# Minibinder designs against an HTH lysR-type domain-containing protein

Target, an HTH lysR-type domain-containing protein: MSPRLRAVAHLRLRLSDDLSIGPGKARLLEAIAETGSIAAAGRRLKMSYKRAWSLVEEMNRAFAEPLVTSARGGSSGGGASLTATGRQVAAGYRRVEERAEAAVAEEISALRSLLAPTGTPQEGSRNEK

Starting minibinder: DSSEELIEEAKKAIEVAKELAEKYNGVLMFEFDKEKKSFALMLIIKVDGKSYGLMKIFDYENDEVREALKKLVQ

Backbone model:
Amino acid sequence: MSPRLRAVAHLRLRLSDDLSIGPGKARLLEAIAETGSIAAAGRRLKMSYKRAWSLVEEMNRAFAEPLVTSARGGSSGGGASLTATGRQVAAGYRRVEERAEAAVAEEISALRSLLAPTGTPQEGSRNEK
Amino acid sequence: DSSEELIEEAKKAIEVAKELAEKYNGVLMFEFDKEKKSFALMLIIKVDGKSYGLMKIFDYENDEVREALKKLVQ
Repeated sequence: MSPRLRAVAHLRLRLSDDLSIGPGKARLLEAIAETGSIAAAGRRLKMSYKRAWSLVEEMNRAFAEPLVTSARGGSSGGGASLTATGRQVAAGYRRVEERAEAAVAEEISALRSLLAPTGTPQEGSRNEK
Repeated sequence: DSSEELIEEAKKAIEVAKELAEKYNGVLMFEFDKEKKSFALMLIIKVDGKSYGLMKIFDYENDEVREALKKLVQ
């Protein structure tokens, strides 16, 4: 049994009239930090190169400081890394996600207790084996 | 030749982007995606408290064009 299904999914933070941060942008920032490349991050997320660059451009334009910048010594023909602000935004998104999940845990548990049995065998209800 | 036109267009875009980045203390980024044969250029500047962006992507045909583009950004 896997009772650890995250209940708060697809959280989208509307930070201004012109900018929202959802799971896609958060994953992109994290992937850039991990891979050192916008191209590689896009491939990991099955996101087109043009889409990945467009999201980076949108975020870099929206915040007072850029979130993504050129990596020093990008040896494979360029590279990218998160700025301090970029790391704050990515971490902040995950912190909001974590807090939201924690804040509604009891409500989610109550809702889950109302679910119909789905095929997980109950003790004593198996086909009499 | 479409490759020569692409290289010249990229050269002009890079030169303008470098000048604007220096003038406004902007962020200039570029990256090559070898699998897609694409070169991307992004500039973000701040003028009077507002941010402005330029993004261009150039789809090149072969490694010779890629190497020529790489020389432009070195």

Nothing here was measured, and all structures and outcomes are computed predictions.

Design 1. The variant with binder substitutions Phe30 to Ser, Gly53 to Arg and Met55 to Asn was predicted to bind less strongly than the starting design, which remained the current lead. It could not be placed reliably on the target. Met55 had rested against target Trp53, Ser54 and Glu57, and a short polar amide may have covered that surface poorly. Phe30 and Gly53 had made only glancing contacts.

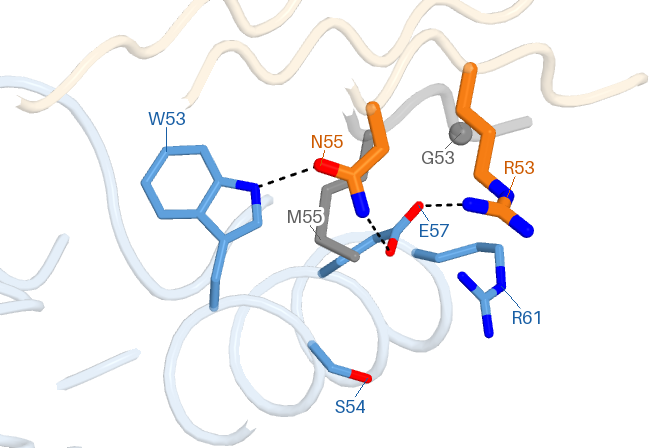
Binder Met55 to Asn and Gly53 to Arg near target Trp53, Ser54, Glu57 and Arg61, with old side chains gray, new ones orange and target residues blue. Throughout, dashed lines are the polar contacts of just the one model drawn; some don't hold up in repeat predictions, and the text doesn't count them.

Design 2. According to the model, Met29 to His, Glu35 to Trp and Ala40 to Lys likely diminished binding. The binding position became uncertain. Met29 and Ala40 had both lain against target Trp53, where polar replacements may have fitted badly. Tryptophan also could not reproduce the salt bridge from Glu35 to target Arg43.

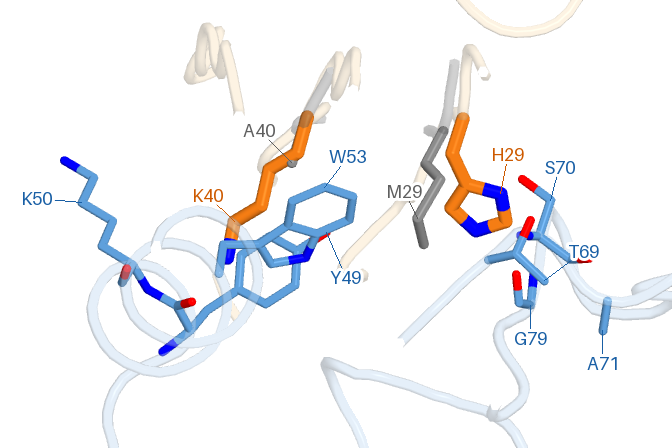
Binder Met29 to His and Ala40 to Lys, overlaid on the earlier pose, near target Tyr49, Trp53 and Ser70.

Design 3. With Leu28 to Ile, Asp33 to Lys and Gly53 to Ala, predicted engagement with the target faded. No dependable complex emerged. Asp33 had touched target Ala39 and Tyr49 and formed a salt bridge with target Arg43. Putting a positive charge beside that arginine was a plausible cause, though it was not tested alone.

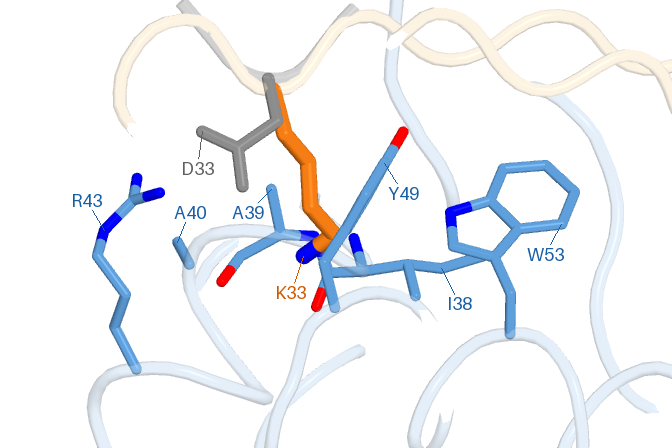
Binder Asp33 to Lys, overlaid on the earlier pose, near target Ala39, Arg43 and Tyr49.

Design 4. The binder bearing Phe30 to Tyr and Asp59 to Glu was predicted to stick about as well as the current lead, and was not adopted. Tyr30, like the phenylalanine, only brushed target Trp53 and Gly78. Glu59 lost the salt bridge that Asp59 had made with target Lys50, suggesting that this pairing contributed little.

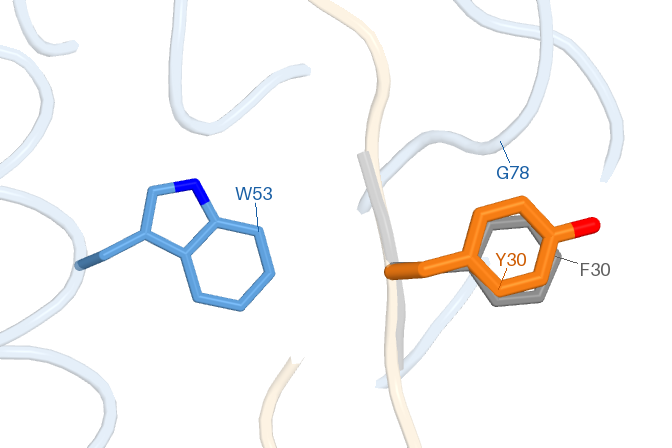
Binder Phe30 to Tyr near target Trp53 and Gly78.

Design 5. Set against the current lead, the variant with Val27 to Pro, Leu28 to Ile and Glu31 to Ala was a weaker predicted binder. Its placement was unresolved. Val27 had met target Pro66, and Glu31 had hydrogen-bonded to target Ser37, Trp53 and the backbone of Ile38 and Ala39. Alanine could not make those side-chain bonds, but proline, which lacks a backbone NH, may instead have distorted the first strand.

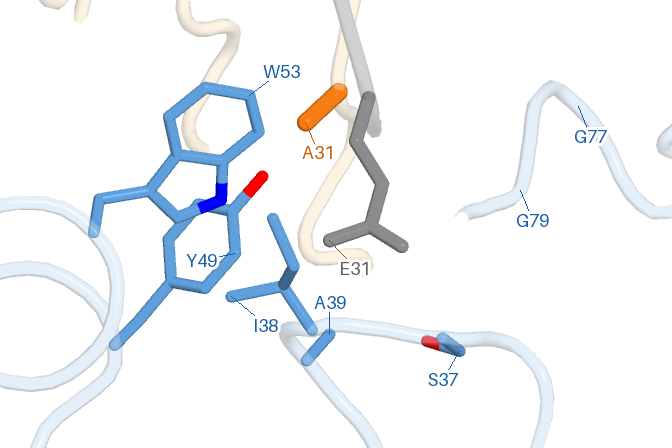
Binder Glu31 to Ala, overlaid on the earlier pose, near target Ser37, Ile38, Ala39 and Trp53.

Design 6. The Leu28 to Gln and Met42 to Thr variant was expected to bind less strongly. The model found no convincing arrangement for it. Leu28 had only grazed target Ser70, whereas Met42 had stretched across target Trp53, Val56, Glu57 and Asn60. A short, branched threonine may have left that helical surface uncovered.

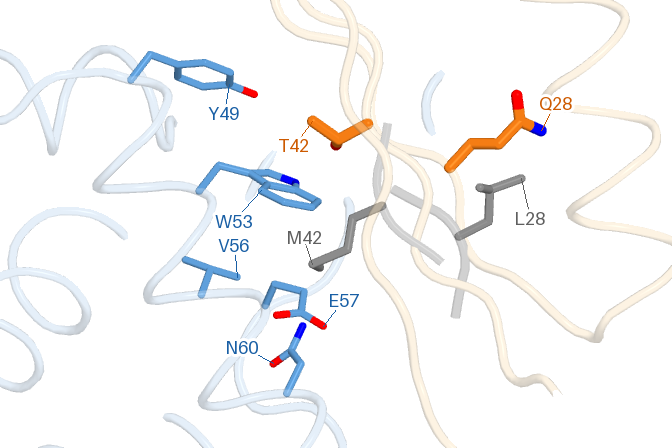
Binder Met42 to Thr and Leu28 to Gln, with target Trp53, Val56, Glu57 and Asn60.

Design 7. The model indicated that Glu31 to Arg, Phe32 to Ala and Ser38 to Lys likely diminished binding. It gave no trustworthy placement. Arginine may have been too large for the space that Glu31 occupied among target Ile38, Ala39 and Trp53. Phe32 and Ser38 had both been near target Tyr49, and their effects could not be separated.

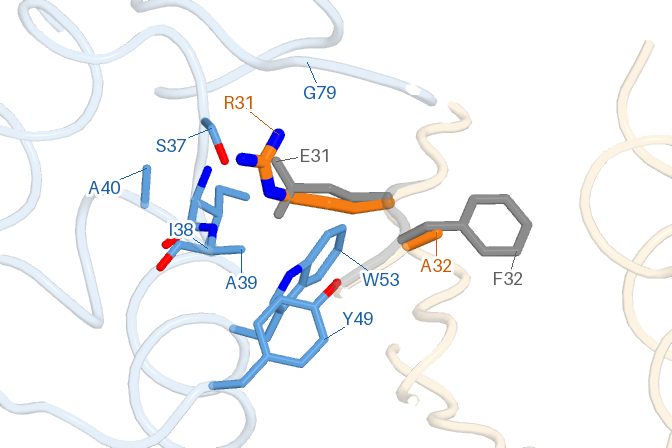
Binder Glu31 to Arg and Phe32 to Ala, overlaid on the earlier pose, near target Ile38, Ala39, Tyr49 and Trp53.

Design 8. With Val27 to Asn, Glu31 to Gly and Lys70 to Glu, predicted engagement intensified greatly, and this design became the current lead. Gly31 gave up all the glutamate's side-chain contacts but kept the backbone hydrogen bond to target Tyr49. Binder Phe32 gained its own backbone bond to that tyrosine, and binder Ile57 settled against it. Removing a bulky, charged group may have let the strand seat better. However, Asn27, still against target Pro66, and Glu70, now skimming target Ser76, could also have helped.

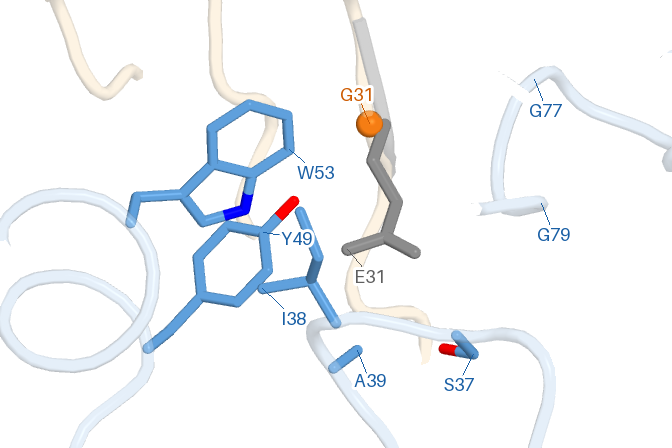
Binder Glu31 to Gly near target Ile38, Ala39, Tyr49 and Trp53.

Design 9. The binder bearing Met42 to Arg, Met55 to Arg and Arg66 to Ala was predicted to stick far worse than the current lead. It had no well-defined position on the target. Both methionines had lain against target Trp53, so the substitutions probably forced charges into a largely nonpolar contact. Arg66 had made no lasting contact.

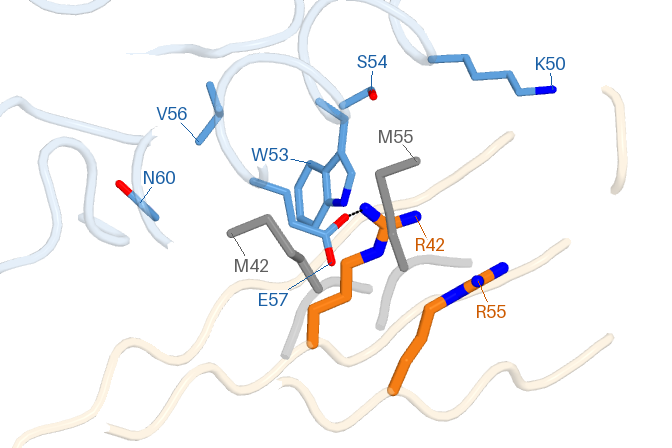
Binder Met42 to Arg and Met55 to Arg near target Trp53, Ser54, Val56 and Glu57.

Design 10. Compared with the current lead, the variant with Phe39 to Tyr, Met42 to Ala and Glu70 to Met was a much weaker predicted binder. Its docking was again uncertain. Alanine lacked the reach of Met42 across target Trp53, Val56 and Glu57, which was a likely contributor. Phe39 and Glu70 had only lightly touched target Tyr49 and Ser76, respectively.

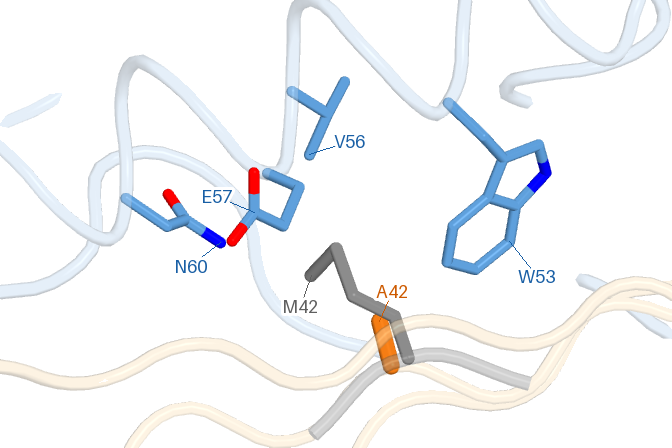
Binder Met42 to Ala near target Trp53, Val56 and Glu57.

Design 11. The variant with Ile44 to Val, Lys46 to Glu and Leu54 to Phe was predicted to bind less strongly. Val44 kept the contact with target Arg61 and added target Asn60, while Phe54 just reached target Glu57. Glu46 lost the lysine's light contact with target Phe63 and Ala64. An acid would be a poor partner for backbone carbonyls there, which may explain the decline.

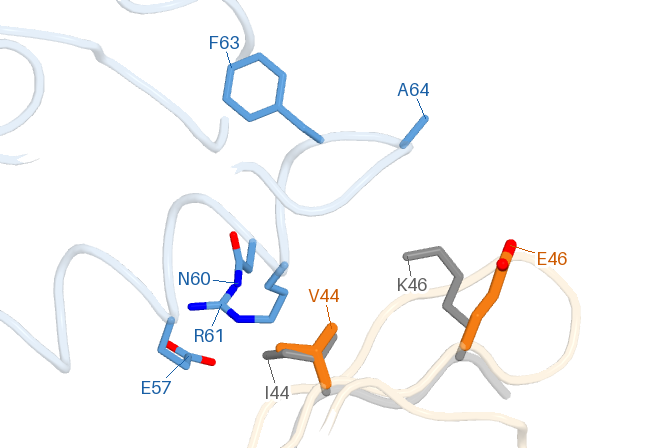
Binder Ile44 to Val and Lys46 to Glu near target Asn60, Arg61, Phe63 and Ala64.

Design 12. From what the model showed, Phe32 to Leu, Tyr52 to Ile and Met55 to Trp likely diminished binding. Leu32 kept the backbone bond to target Tyr49 but lost contact with target Gly77, and position 52 stayed marginal. Trp55 added target Lys50 and Glu57 to the methionine's contacts with target Trp53 and Ser54. That wider coverage brought no net gain, and the contacts did not clearly explain the decline.

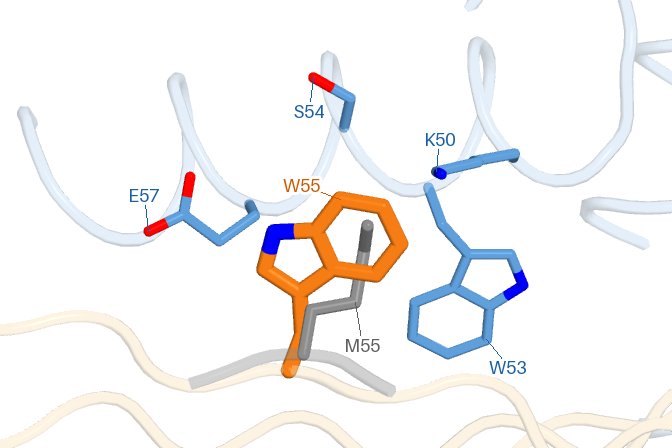
Binder Met55 to Trp near target Lys50, Trp53, Ser54 and Glu57.

Design 13. With Phe30 to His, Ala40 to Asn and Glu70 to Asp, predicted engagement faded. His30 gained a backbone hydrogen bond to target Ser70, and Asp70 grazed target Ser75 instead of Ser76. Asn40 stayed against target Tyr49 and Trp53, but binder Phe32 and Ile57 lost their hold on that tyrosine, and binder Met55 left target Ser54. A larger, polar residue at position 40 may have wedged the surfaces apart.

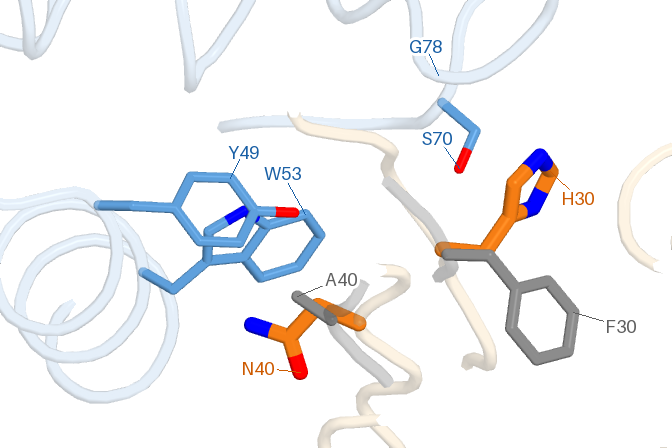
Binder Ala40 to Asn and Phe30 to His near target Tyr49, Trp53 and Ser70.

Design 14. The binder bearing Gly53 to Ser and Leu54 to Lys was predicted to stick better than the current lead, and replaced it. Where glycine had hardly met target Glu57 and Arg61, Ser53 hydrogen-bonded to both. A hydroxyl can donate to an acid and accept from an arginine, so it suited this pair. Lys54 came just within reach of target Glu57 and may have added charge attraction. Binder Phe32 lost its contact with target Gly77.

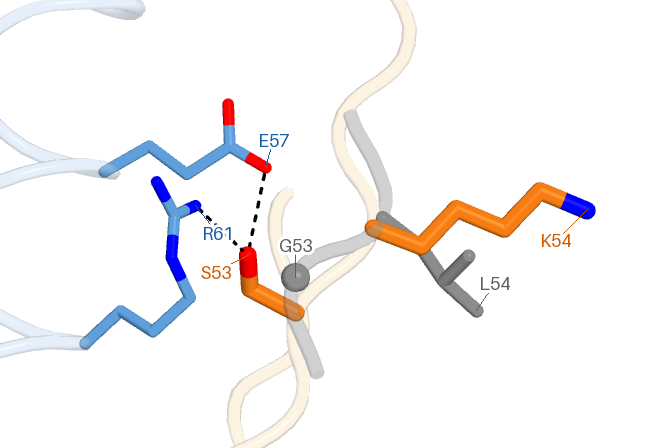
Binder Gly53 to Ser and Leu54 to Lys near target Glu57 and Arg61.

Design 15. Set against the current lead, the variant with Met29 to Ile, Glu35 to Tyr and Ile57 to Gln was a far weaker predicted binder. Its pose shifted. Ile29 left target Val68 and picked up target Ile38, Ser70 and Ala80. Tyr35 touched target Arg43 without the salt bridge, while Gln57 stayed on target Tyr49 and Lys50. Binder Asn27 and Ala40 gained hydrogen bonds, but binder Phe32 lost its bond to target Tyr49. Branching at position 29 or the missing charge at 35 may have unseated the sheet.

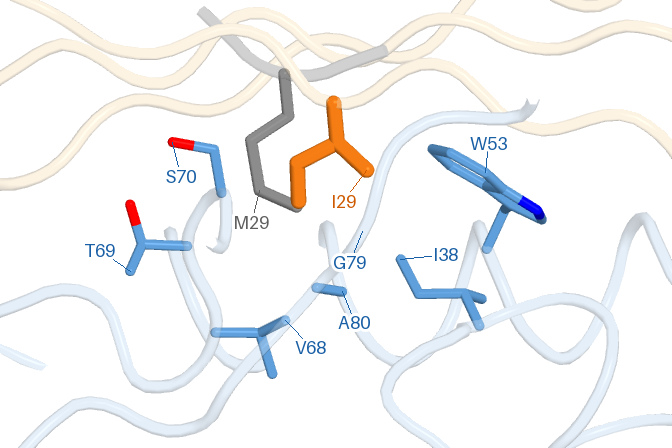
Binder Met29 to Ile near target Ile38, Trp53, Val68, Thr69 and Ser70.

Design 16. The variant with Ser38 to Gln, Ile44 to Val and Ser51 to Ala was predicted to bind more strongly, and became the current lead. Gln38 stayed against target Tyr49, and Val44 against target Asn60 and Arg61. Ala51 still touched that arginine but lost the serine's hydrogen bond to its backbone, while binder Asn27 regained contact with target Pro66. These small changes did not clearly explain the gain. Val44 had also appeared in design 11, suggesting that the other substitutions there caused that decline.

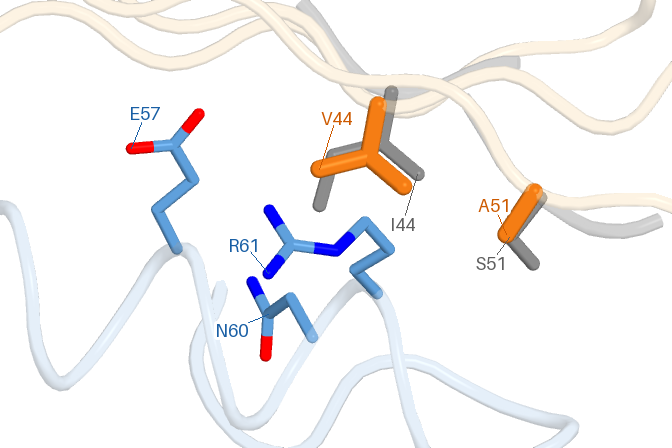
Binder Ile44 to Val and Ser51 to Ala near target Glu57, Asn60 and Arg61.

Design 17. According to the model, Lys11 to Arg, Ala21 to Lys and Phe32 to Ile likely had little effect on binding, and the current lead was kept. Positions 11 and 21, in the first helix, stayed clear of the target. Ile32 retained the hydrogen bond to target Tyr49, which used the backbone and so apparently needed no aromatic ring.

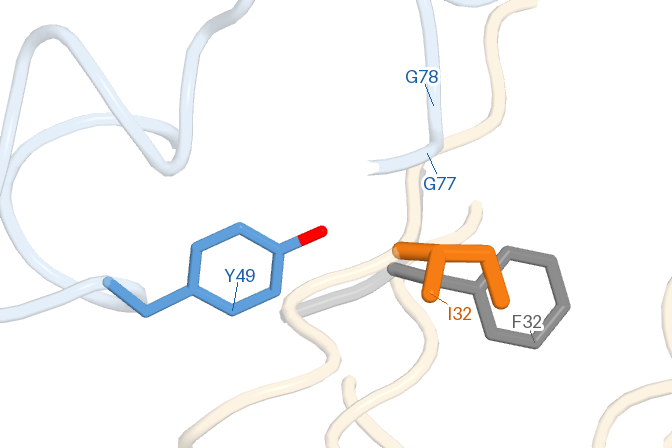
Binder Phe32 to Ile near target Tyr49, Gly77 and Gly78.

Design 18. With Phe32 to Ile and Met42 to Ala, predicted engagement faded. Ile32 again kept its backbone bond, and binder Lys54 gained one to target Glu57. Ala42 still touched target Trp53 but no longer reached target Val56 or Glu57. Since Ile32 had been tolerated in design 17, shortening Met42 was the probable cause.

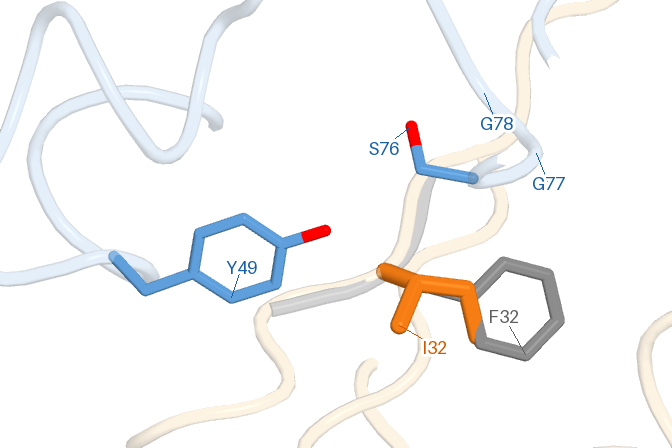
Binder Phe32 to Ile near target Tyr49, Ser76, Gly77 and Gly78.

Design 16 was the best overall, combining its own substitutions with those of designs 8 and 14. It had a confidently modelled interface and was predicted to bind far better than the starting design.

Final minibinder: DSSEELIEEAKKAIEVAKELAEKYNGNLMFGFDKEKKQFALMLVIKVDGKAYSKMKIFDYENDEVREALEKLVQ

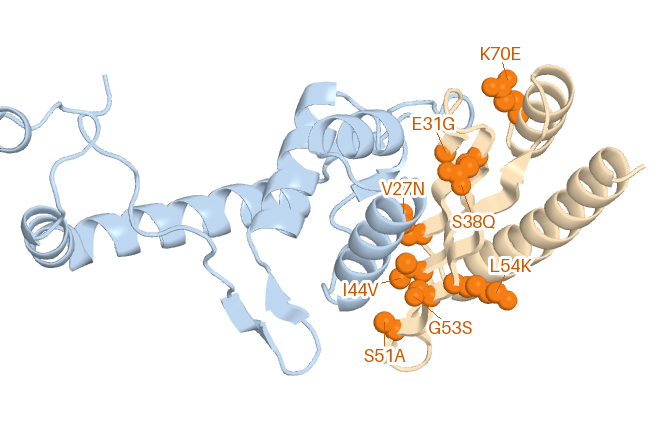
The final complex, with the target pale blue, the binder pale orange and side chains that differ from the start as orange spheres.

The predictions favored a binder sheet that fitted closely around target Tyr49 and Trp53. Binder Met29, Met42 and Met55 laid flexible, nonpolar side chains against the tryptophan, with the clearest evidence for keeping Met42 long. Small Ala40 met both rings, while Gln38 and Ile57 lay against the tyrosine. Gly31 and residue 32, either Phe or Ile, bonded to the tyrosine through their backbones.

Around this center, the favored design paired binder Asp33 and Glu35 with target Arg43, and the hydroxyl of binder Ser53 with target Glu57 and Arg61. Compact binder Val44 and Ala51 sat against that second arginine. Binder Lys46 bonded to the backbone of target Phe63 and Ala64, and binder Asn27 to target Asn60.

The predictions argued against shortening Met42, putting charged or polar groups on the positions covering target Trp53, and removing the acids facing target Arg43, although most of this evidence came from grouped substitutions. Extra contacts alone did not ensure better predicted binding, and the largest gain came in a design that gave up the side-chain hydrogen bonds of binder Glu31.